# Mutating a minibinder against a Pseudomonas DUF3304 protein

The target is a DUF3304 domain-containing protein from Pseudomonas aeruginosa.

Target sequence: MSPFRYGRLPGRFLGAAVLSGLTACSSGLPKNIPTPIEGYNHTSAAINGFTVNGSGGSNFGPHLGGGSQTCCISLPEKWRPGLTVVVAWEKDPDPHAYGRWVEPMYSPAWNKRMEKHESYYTRHRAVVEVPPYDDIGAIDVHFLPCDQVKVVAALFGYGHPQYPFNEPLKMKEPKTCPAR

Starting minibinder sequence: MSVREMLEQAKTPSEFLKMFLSDVLEKISNGEAKGATEEQKKHLRMIINPFLSSDPETDMEFNLNFIENIAKVIGDTKAKEEAKKLREEYKKSQ

The two are predicted to dock like this:
Amino acid sequence: MSPFRYGRLPGRFLGAAVLSGLTACSSGLPKNIPTPIEGYNHTSAAINGFTVNGSGGSNFGPHLGGGSQTCCISLPEKWRPGLTVVVAWEKDPDPHAYGRWVEPMYSPAWNKRMEKHESYYTRHRAVVEVPPYDDIGAIDVHFLPCDQVKVVAALFGYGHPQYPFNEPLKMKEPKTCPAR
Amino acid sequence: MSVREMLEQAKTPSEFLKMFLSDVLEKISNGEAKGATEEQKKHLRMIINPFLSSDPETDMEFNLNFIENIAKVIGDTKAKEEAKKLREEYKKSQ
């Protein structure tokens, strides 16, 4: 019985590969912080969805925000000049319209109305400067009239006296927007 | 809570609609929206949220049409028939 036990030595090669490669990664590198995403909609349009650096935010209706965080983007622990994020979003400019349609929802006739309604959706992308921060709580995306967007990376939430943005959720919207 | 009970409890047409739509979101979340596909459930959240997050001026005809349509999609036969009945009652009271 003892000579046949030595024929199983190939299974011992698996033990040598376990202990490589975790010691060099953190020394001298800038630290990034996983940062939750939160949205605030200051407009009368709905936000069908948005992303920050490709990470998904929530959808929400007009004049709403601060109810839901999604995870996450990576921000440097220390702010630096020129720090930006890419915000992409889709708007519904008339988010109450489909409640007035008399056709059964998802019927062929209703779907035709929805297709036309979706043709009025607008899609937007902006490279947005991140203002200086000391501590990070979340990155707040503020959707503003005329397809403007600002971000705040702050410890304190919207509405706090130290929060560096104080525009109300129900902002006045111009009848016509300036050309970009 | 039934559609009629929501109507009796609500103080405004907007409040009545919001009570129903909040109930729909709860049913979607707890698996009670059996008539709707998963794609339809996702789309319904996008449709409903703007009415919950704002205060649109609505009237009884708007509300009961919207309620009947959503109730049909989620397979809530009781709410659908109540909304249809309430619409008929409302027209007679005009």
């Amino acid at each position: 019985m003892s000579p046949f036990r030595y024929g199983r030595l190939p299974g011992r090669f698996l033990g040598a590969a376990v202990l490589s490669g975790l010691t060099a990664c953190s020394s001298g590198l800038p630290k990034n912080i996983p940062t939750p995403i939160e949205g605030y909609n200051h407009t009368s349009a709905a936000i069908n969805g948005f992303t920050v650096n490709g990470s998904g935010g929530s959808n929400f209706g007009p004049h709403l925000g601060g109810g839901s965080q999604t995870c996450c983007i990576s921000l440097p622990e220390k702010w630096r000049p020129g720090l930006t994020v890419v915000v992409a979003w889709e708007k519904d400019p008339d988010p109450h319209a489909y409640g007035r349609w008399v056709e059964p929802m998802y019927s062929p006739a209703w779907n035709k109305r929805m297709e036309k309604h979706e043709s009025y959706y607008t899609r937007h992308r902006a490279v947005v400067e991140v203002p200086p921060y000391d501590d990070i709580g979340a990155i707040d995306v503020h959707f503003l009239p005329c397809d403007q967007v600002k971000v705040v990376a702050a410890l304190f939430g919207y509405g706090h006296p130290q929060y560096p943005f104080n525009e109300p959720l129900k902002m006045k919207e111009p009848k016509t927007c300036p050309a970009r | 809570m039934s559609v009629r009970e929501m109507l009796e409890q609500a103080k405004t047409p907007s409040e009545f609609l919001k009570m129903f739509l909040s109930d729909v979101l709860e049913k979607i979340s707890n698996g009670e929206a059996k008539g709707a596909t998963e794609e339809q459930k996702k789309h319904l959240r996008m449709i409903i949220n703007p009415f919950l997050s704002s205060d649109p001026e609505t009237d009884m005809e708007f509300n009961l049409n919207f309620i009947e349509n959503i109730a049909k999609v989620i397979g809530d036969t009781k709410a659908k028939e109540e909304a249809k009945k309430l619409r008929e009652e409302y027209k007679k009271s005009q």

All structures and binding effects described here are computed predictions, and none has been measured.

## F51H

F51, in the binder's third helix, rests against target H96. How does a mutant with histidine there fare compared with the starting design?

It is predicted to fare better, and it becomes the working design. H51 still lies against target H96 and adds a hydrogen bond to its backbone. Histidine probably suits this spot because it keeps a flat ring while offering polar nitrogens that phenylalanine lacks.

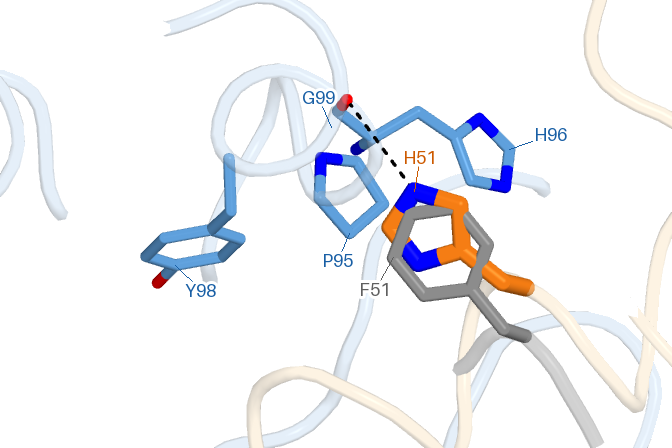
F51H beside target P95, H96, Y98 and G99, with the old side chain gray, the new one orange and target residues blue. In every panel, a dashed line is a polar contact in that particular model; the text follows the consensus of the predictions, so the two can differ.

## N65R + F66V

In the binder's fourth helix, N65 hydrogen-bonds to the backbone of target W101, and F66 covers target Y98, G99 and M105. Should N65R + F66V be considered a gain-of-binding mutant?

No, it shows a large predicted loss. The binder shifts, bringing R65 against target P104 and V66 against target P104 and M105, while binder P50 and H51 lose their hydrogen bonds to target H96. Either the longer arginine or the missing aromatic ring could be responsible.

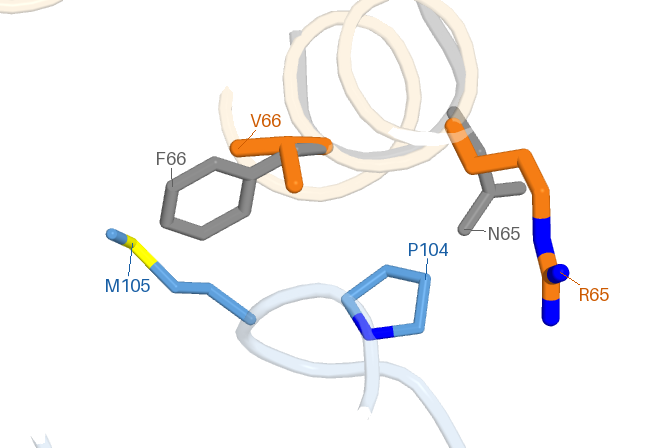
N65R + F66V near target P104 and M105, with the old binder laid onto the new pose.

## P56K + N65D

Binder P56, in the loop after the third helix, touches target H96, and binder N65 bonds to the backbone of target W101. Does P56K + N65D make the binder less effective?

Yes, it is predicted to be far less effective. No reliable bound arrangement emerges, so the new contacts are unknown. Both mutations put a charge where a neutral residue meets the target, which may be costly.

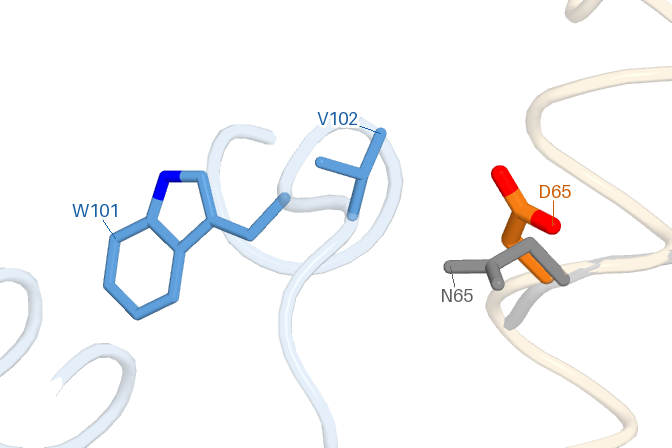
N65D near target W101 and V102, with the mutant laid onto the earlier design's pose.

## N49Q

N49, in the binder's third helix, only grazes target N59 and G61. Should I worry that lengthening it to glutamine might wreck binding?

Yes, binding is predicted to worsen greatly. Q49 bonds to the backbone of target G61 and reaches target L64, but binder P50 and H51 lose their hydrogen bonds to target H96. In this setting, the longer reach seems to come at the expense of its neighbors.

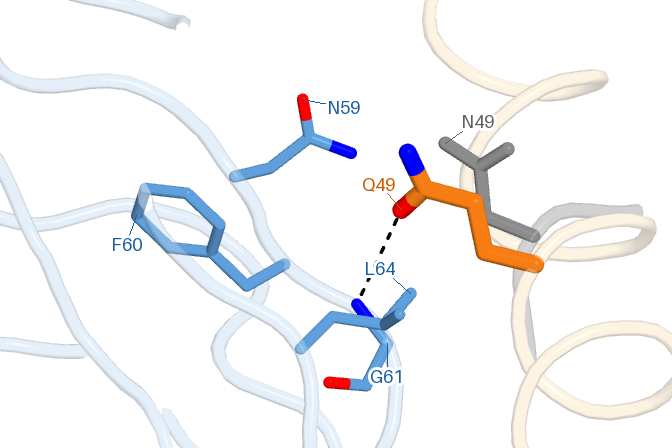
N49Q beside target N59, F60, G61 and L64.

## P56E

Binder P56 leans on target H96 from its loop. Would a mutant with glutamate there be preferred over the working design?

No, the working design is predicted to bind far better. E56 finds no lasting partner, and binder H51 also comes away from target H96. Proline's rigid ring may help hold this stretch in a shape that fits the target.

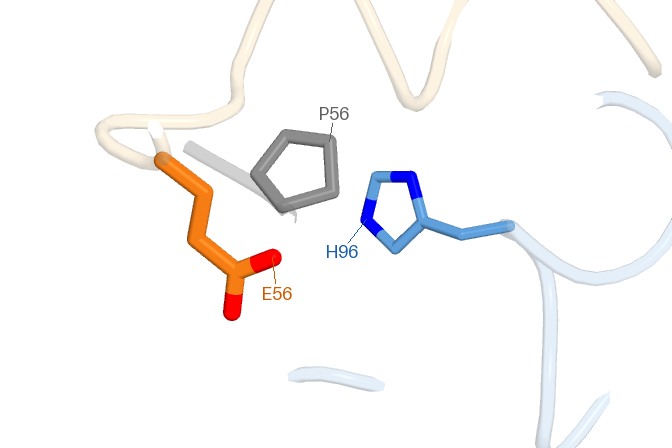
P56E beside target H96.

## R87K

R87 sits in the binder's fifth helix and makes no sustained contact with the target. If I may ask, does swapping it for lysine reduce the binder's hold?

Yes, the modelled hold is much reduced. K87 also stays clear of the target, although binder H51 and N69 lose hydrogen bonds to the backbone of target H96 and E103, respectively. The contacts at position 87 do not explain the result.

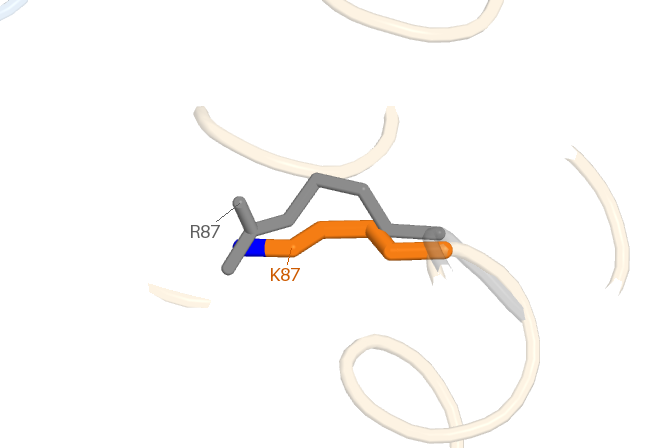
R87K, with the old binder laid onto the new pose and no target residue near enough to draw.

## P50V + F66H

P50, in the binder's third helix, touches target P62 and P95 and bonds through its backbone to target H96. Binder F66 covers target Y98, G99 and M105. How does P50V + F66H fare against the working design?

It fares worse in the prediction. The binder shifts, with V50 meeting target A46, P95 and Y98 and H66 merely brushing target W101. Binder H51 and S53 lose their bonds to the target backbone. Either mutation may disturb how the helices are seated.

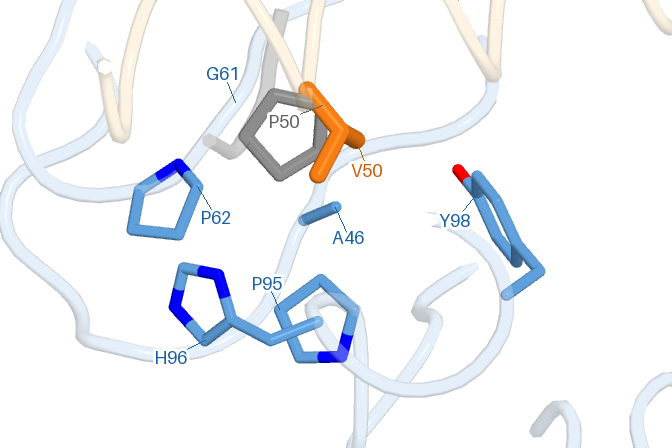
P50V among target A46, G61, P62, P95, H96 and Y98.

## I70V

I70, in the binder's fourth helix, scarcely reaches target M105. Does trimming it to valine count as a gain of binding?

No, it is predicted to lose binding. V70 settles against target M105, as does binder L44, but binder F66 leaves target Y98 and binder H51 loses its bond to target H96. The smaller side chain may let the helices settle in a less favorable way.

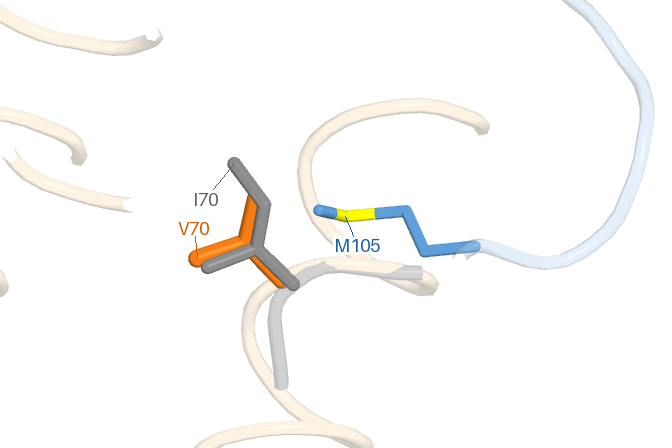
I70V beside target M105.

## Q40I + H43R

In the binder's third helix, Q40 touches target Y106, while H43 hydrogen-bonds to that tyrosine and nestles among target Y106, W110 and M114. Does Q40I + H43R render the binder less effective?

Yes, far less effective by prediction. The mutant cannot be placed on the target with confidence. A long, charged arginine may fit poorly in this aromatic and nonpolar patch, though I40 could also contribute.

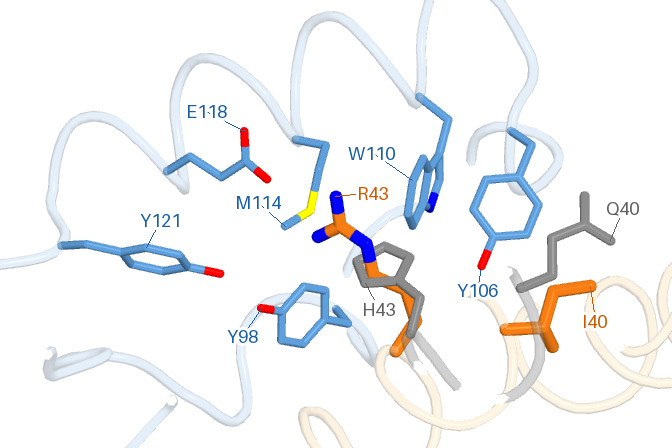
Q40I + H43R near target Y106, W110 and M114, with the mutant laid onto the earlier design's pose.

## N49Q + F62M

Binder N49 lightly brushes target N59 and G61, and F62, in the binder's fourth helix, rests on target V102. I'm worried that N49Q + F62M might ruin binding. Should I be?

No, binding is predicted to improve, and both mutations join F51H in the working design. Q49 again bonds to the backbone of target G61 and touches target L64, while M62 lies against target R100. This time the hydrogen bonds to target H96 survive. Since N49Q alone does badly, F62M makes the difference here, perhaps because flexible methionine lets both sets of contacts form together.

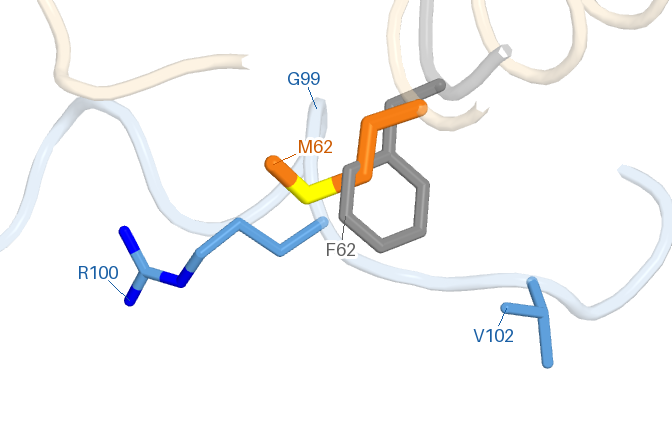
F62M beside target G99, R100 and V102.

## P50L + S53A

Binder P50 contacts target P62, P95 and H96. One turn along the helix, S53 bonds to the backbone of target P62 and touches target L64. Would P50L + S53A be preferred for engaging the target?

No, the working design is expected to bind far better. The mutant has no dependable docked position. Leucine may be too bulky for the site, and alanine lacks serine's hydrogen-bonding hydroxyl, but these effects cannot be separated.

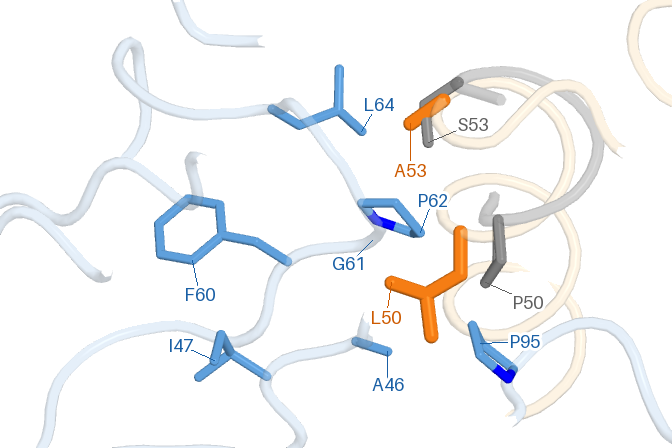
P50L + S53A near target G61, P62, L64 and P95, with the mutant laid onto the earlier design's pose.

## P56E + M62D

Binder P56 touches target H96, and binder M62 lies along target R100. I hope you don't mind my asking, but does P56E + M62D loosen the hold?

Yes, the predicted hold is much weaker. E56 has no stable contact and D62 only skims target G99 and R100. Binder D55 gains a salt bridge to target K170, but binder H51 loses its bond to target H96. P56E is already harmful alone in an earlier design, so the aspartate's share is unclear.

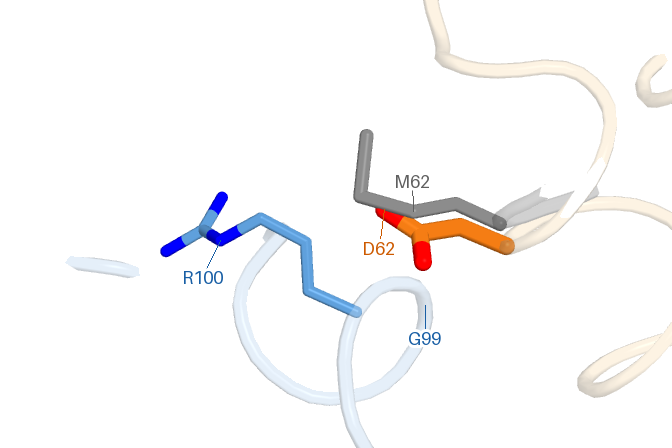
M62D beside target G99 and R100.

## M62Q

Binder M62 presses against target R100. How does a mutant with glutamine there compare with the working design?

It is predicted to fare about equally, so methionine stays. Q62 keeps the contact with target R100, suggesting that length and flexibility matter more here than polarity. Binder I47 leaves target W110 and binder H51 loses its bond to target H96, so losing that bond is not always costly.

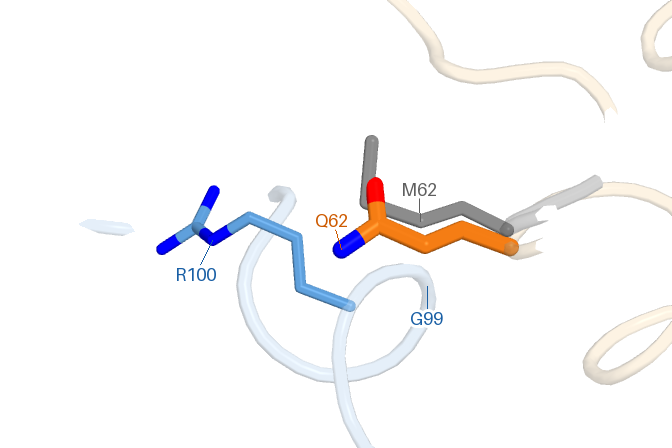
M62Q beside target G99 and R100.

## N69R

N69, in the binder's fourth helix, bonds to the backbone of target E103 and M105 and lies against target P104 and M105. Is N69R a gain-of-binding mutant?

No, computed binding falls. R69 bonds instead to the backbone of target W101 and touches target V102 and M105, while binder N65 and H51 lose their bonds to target W101 and H96, respectively. Arginine appears to overshoot the backbone groups that the short amide fits and to take its neighbor's partner.

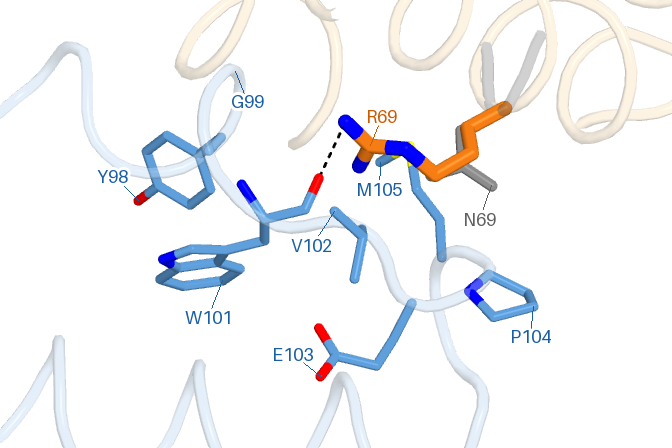
N69R beside target W101, V102, E103, P104 and M105.

## P56H

The ring of binder P56 sits against target H96. Does replacing it with histidine make the binder less effective?

Yes, it is predicted to be less effective. H56 keeps the contact and binder S54 also packs against target H96, but binder H51 loses its hydrogen bond there. As with glutamate, the cost may lie in giving up proline's restraint on the loop.

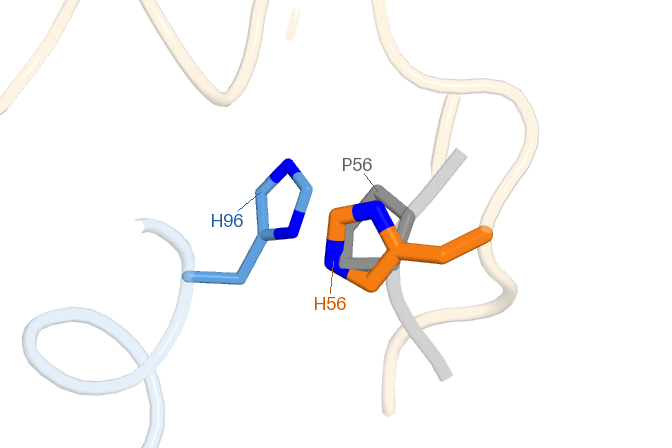
P56H beside target H96.

## Q40E + S54L

Binder Q40 rests on target Y106, and S54, in the binder's loop, hydrogen-bonds to target H96. Is there reason to fear that Q40E + S54L will spoil binding?

No, it is expected to enhance binding, and both mutations enter the working design. E40 stays on target Y106, while L54 trades the hydrogen bond for packing against target H96. Binder R45 and M46 engage target N59 and N48, respectively, though some contacts go, including that of binder P56 with target H96. Leucine may cover the histidine ring well, but neither mutation is tested alone.

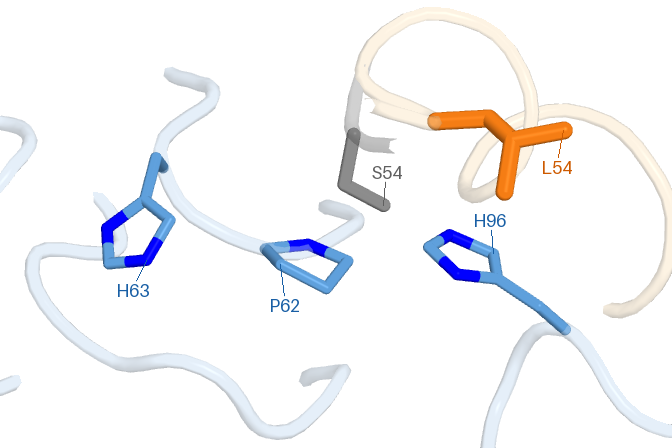
S54L beside target P62, H63 and H96.

## H43V

Binder H43 hydrogen-bonds to target Y106 and fits against target Y106, W110 and M114. Would a mutant with valine there be the better choice?

No, the working design binds better in the prediction. V43 hardly reaches target Y106 and W110, and binder Q49 loses its bond to target G61. Valine is probably too short to fill the site, and its side chain cannot hydrogen-bond.

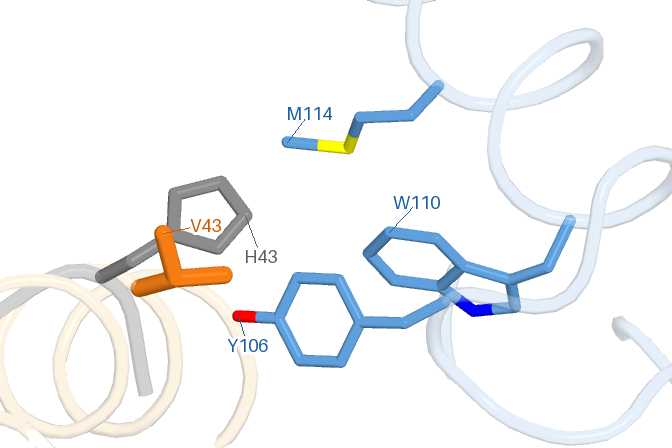
H43V beside target Y106, W110 and M114.

## F66Y

Binder F66 lies across target Y98, G99 and M105. May I ask whether changing it to tyrosine weakens the hold?

Yes, the computed hold drops sharply. Y66 touches the same residues, and the only contact lost is the packing of binder R45 against target N59, so the contacts explain little. One possibility is that the added hydroxyl is buried without a partner.

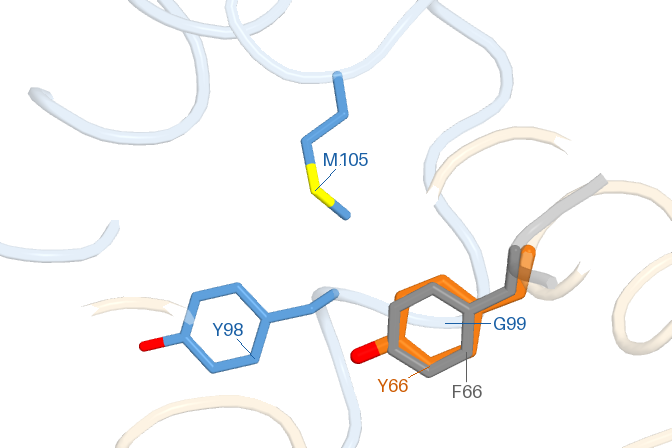
F66Y beside target Y98, G99 and M105.

## Which design comes out best?

The best design carries Q40E + N49Q + F51H + S54L + F62M. It is predicted to bind far better than the starting design, and its interface is modelled with confidence.

Final sequence: MSVREMLEQAKTPSEFLKMFLSDVLEKISNGEAKGATEEEKKHLRMIIQPHLSLDPETDMEMNLNFIENIAKVIGDTKAKEEAKKLREEYKKSQ

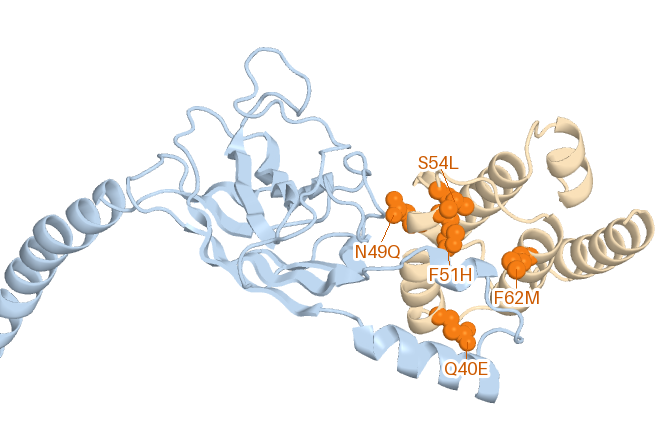
The final complex, with the target pale blue, the binder pale orange and side chains that differ from the start as orange spheres.

## What does this target want from a binder?

The predictions favor an interface carried by the binder's third and fourth helices and the loop between them, combining close packing with hydrogen bonds to the target's backbone. Around target H96, they favor a ring that can hydrogen-bond at binder position 51, with proline retained at 50 and 56. Leucine at 54 is favored together with glutamate at 40. Binder S53 and Q49 bond to the backbone of target P62 and G61, respectively, although Q49 does well only once F62 is replaced.

At target Y106, W110 and M114, the predictions favor histidine at binder position 43. Along the binder's fourth helix, they favor a flexible, uncharged methionine or glutamine at 62 against target R100, and phenylalanine at 66 over target Y98, G99 and M105. Short amides at binder positions 65 and 69 suit the target backbone from W101 to M105.

The predictions argue against replacing binder P56, shrinking H43 or I70, adding a hydroxyl to F66 or putting arginine at 69. Charges at 65 and replacements of P50 also do poorly, though only tested alongside other mutations. Even the conservative R87K, away from the interface, carries a large predicted cost, so each mutation is best judged by its effect on the whole complex.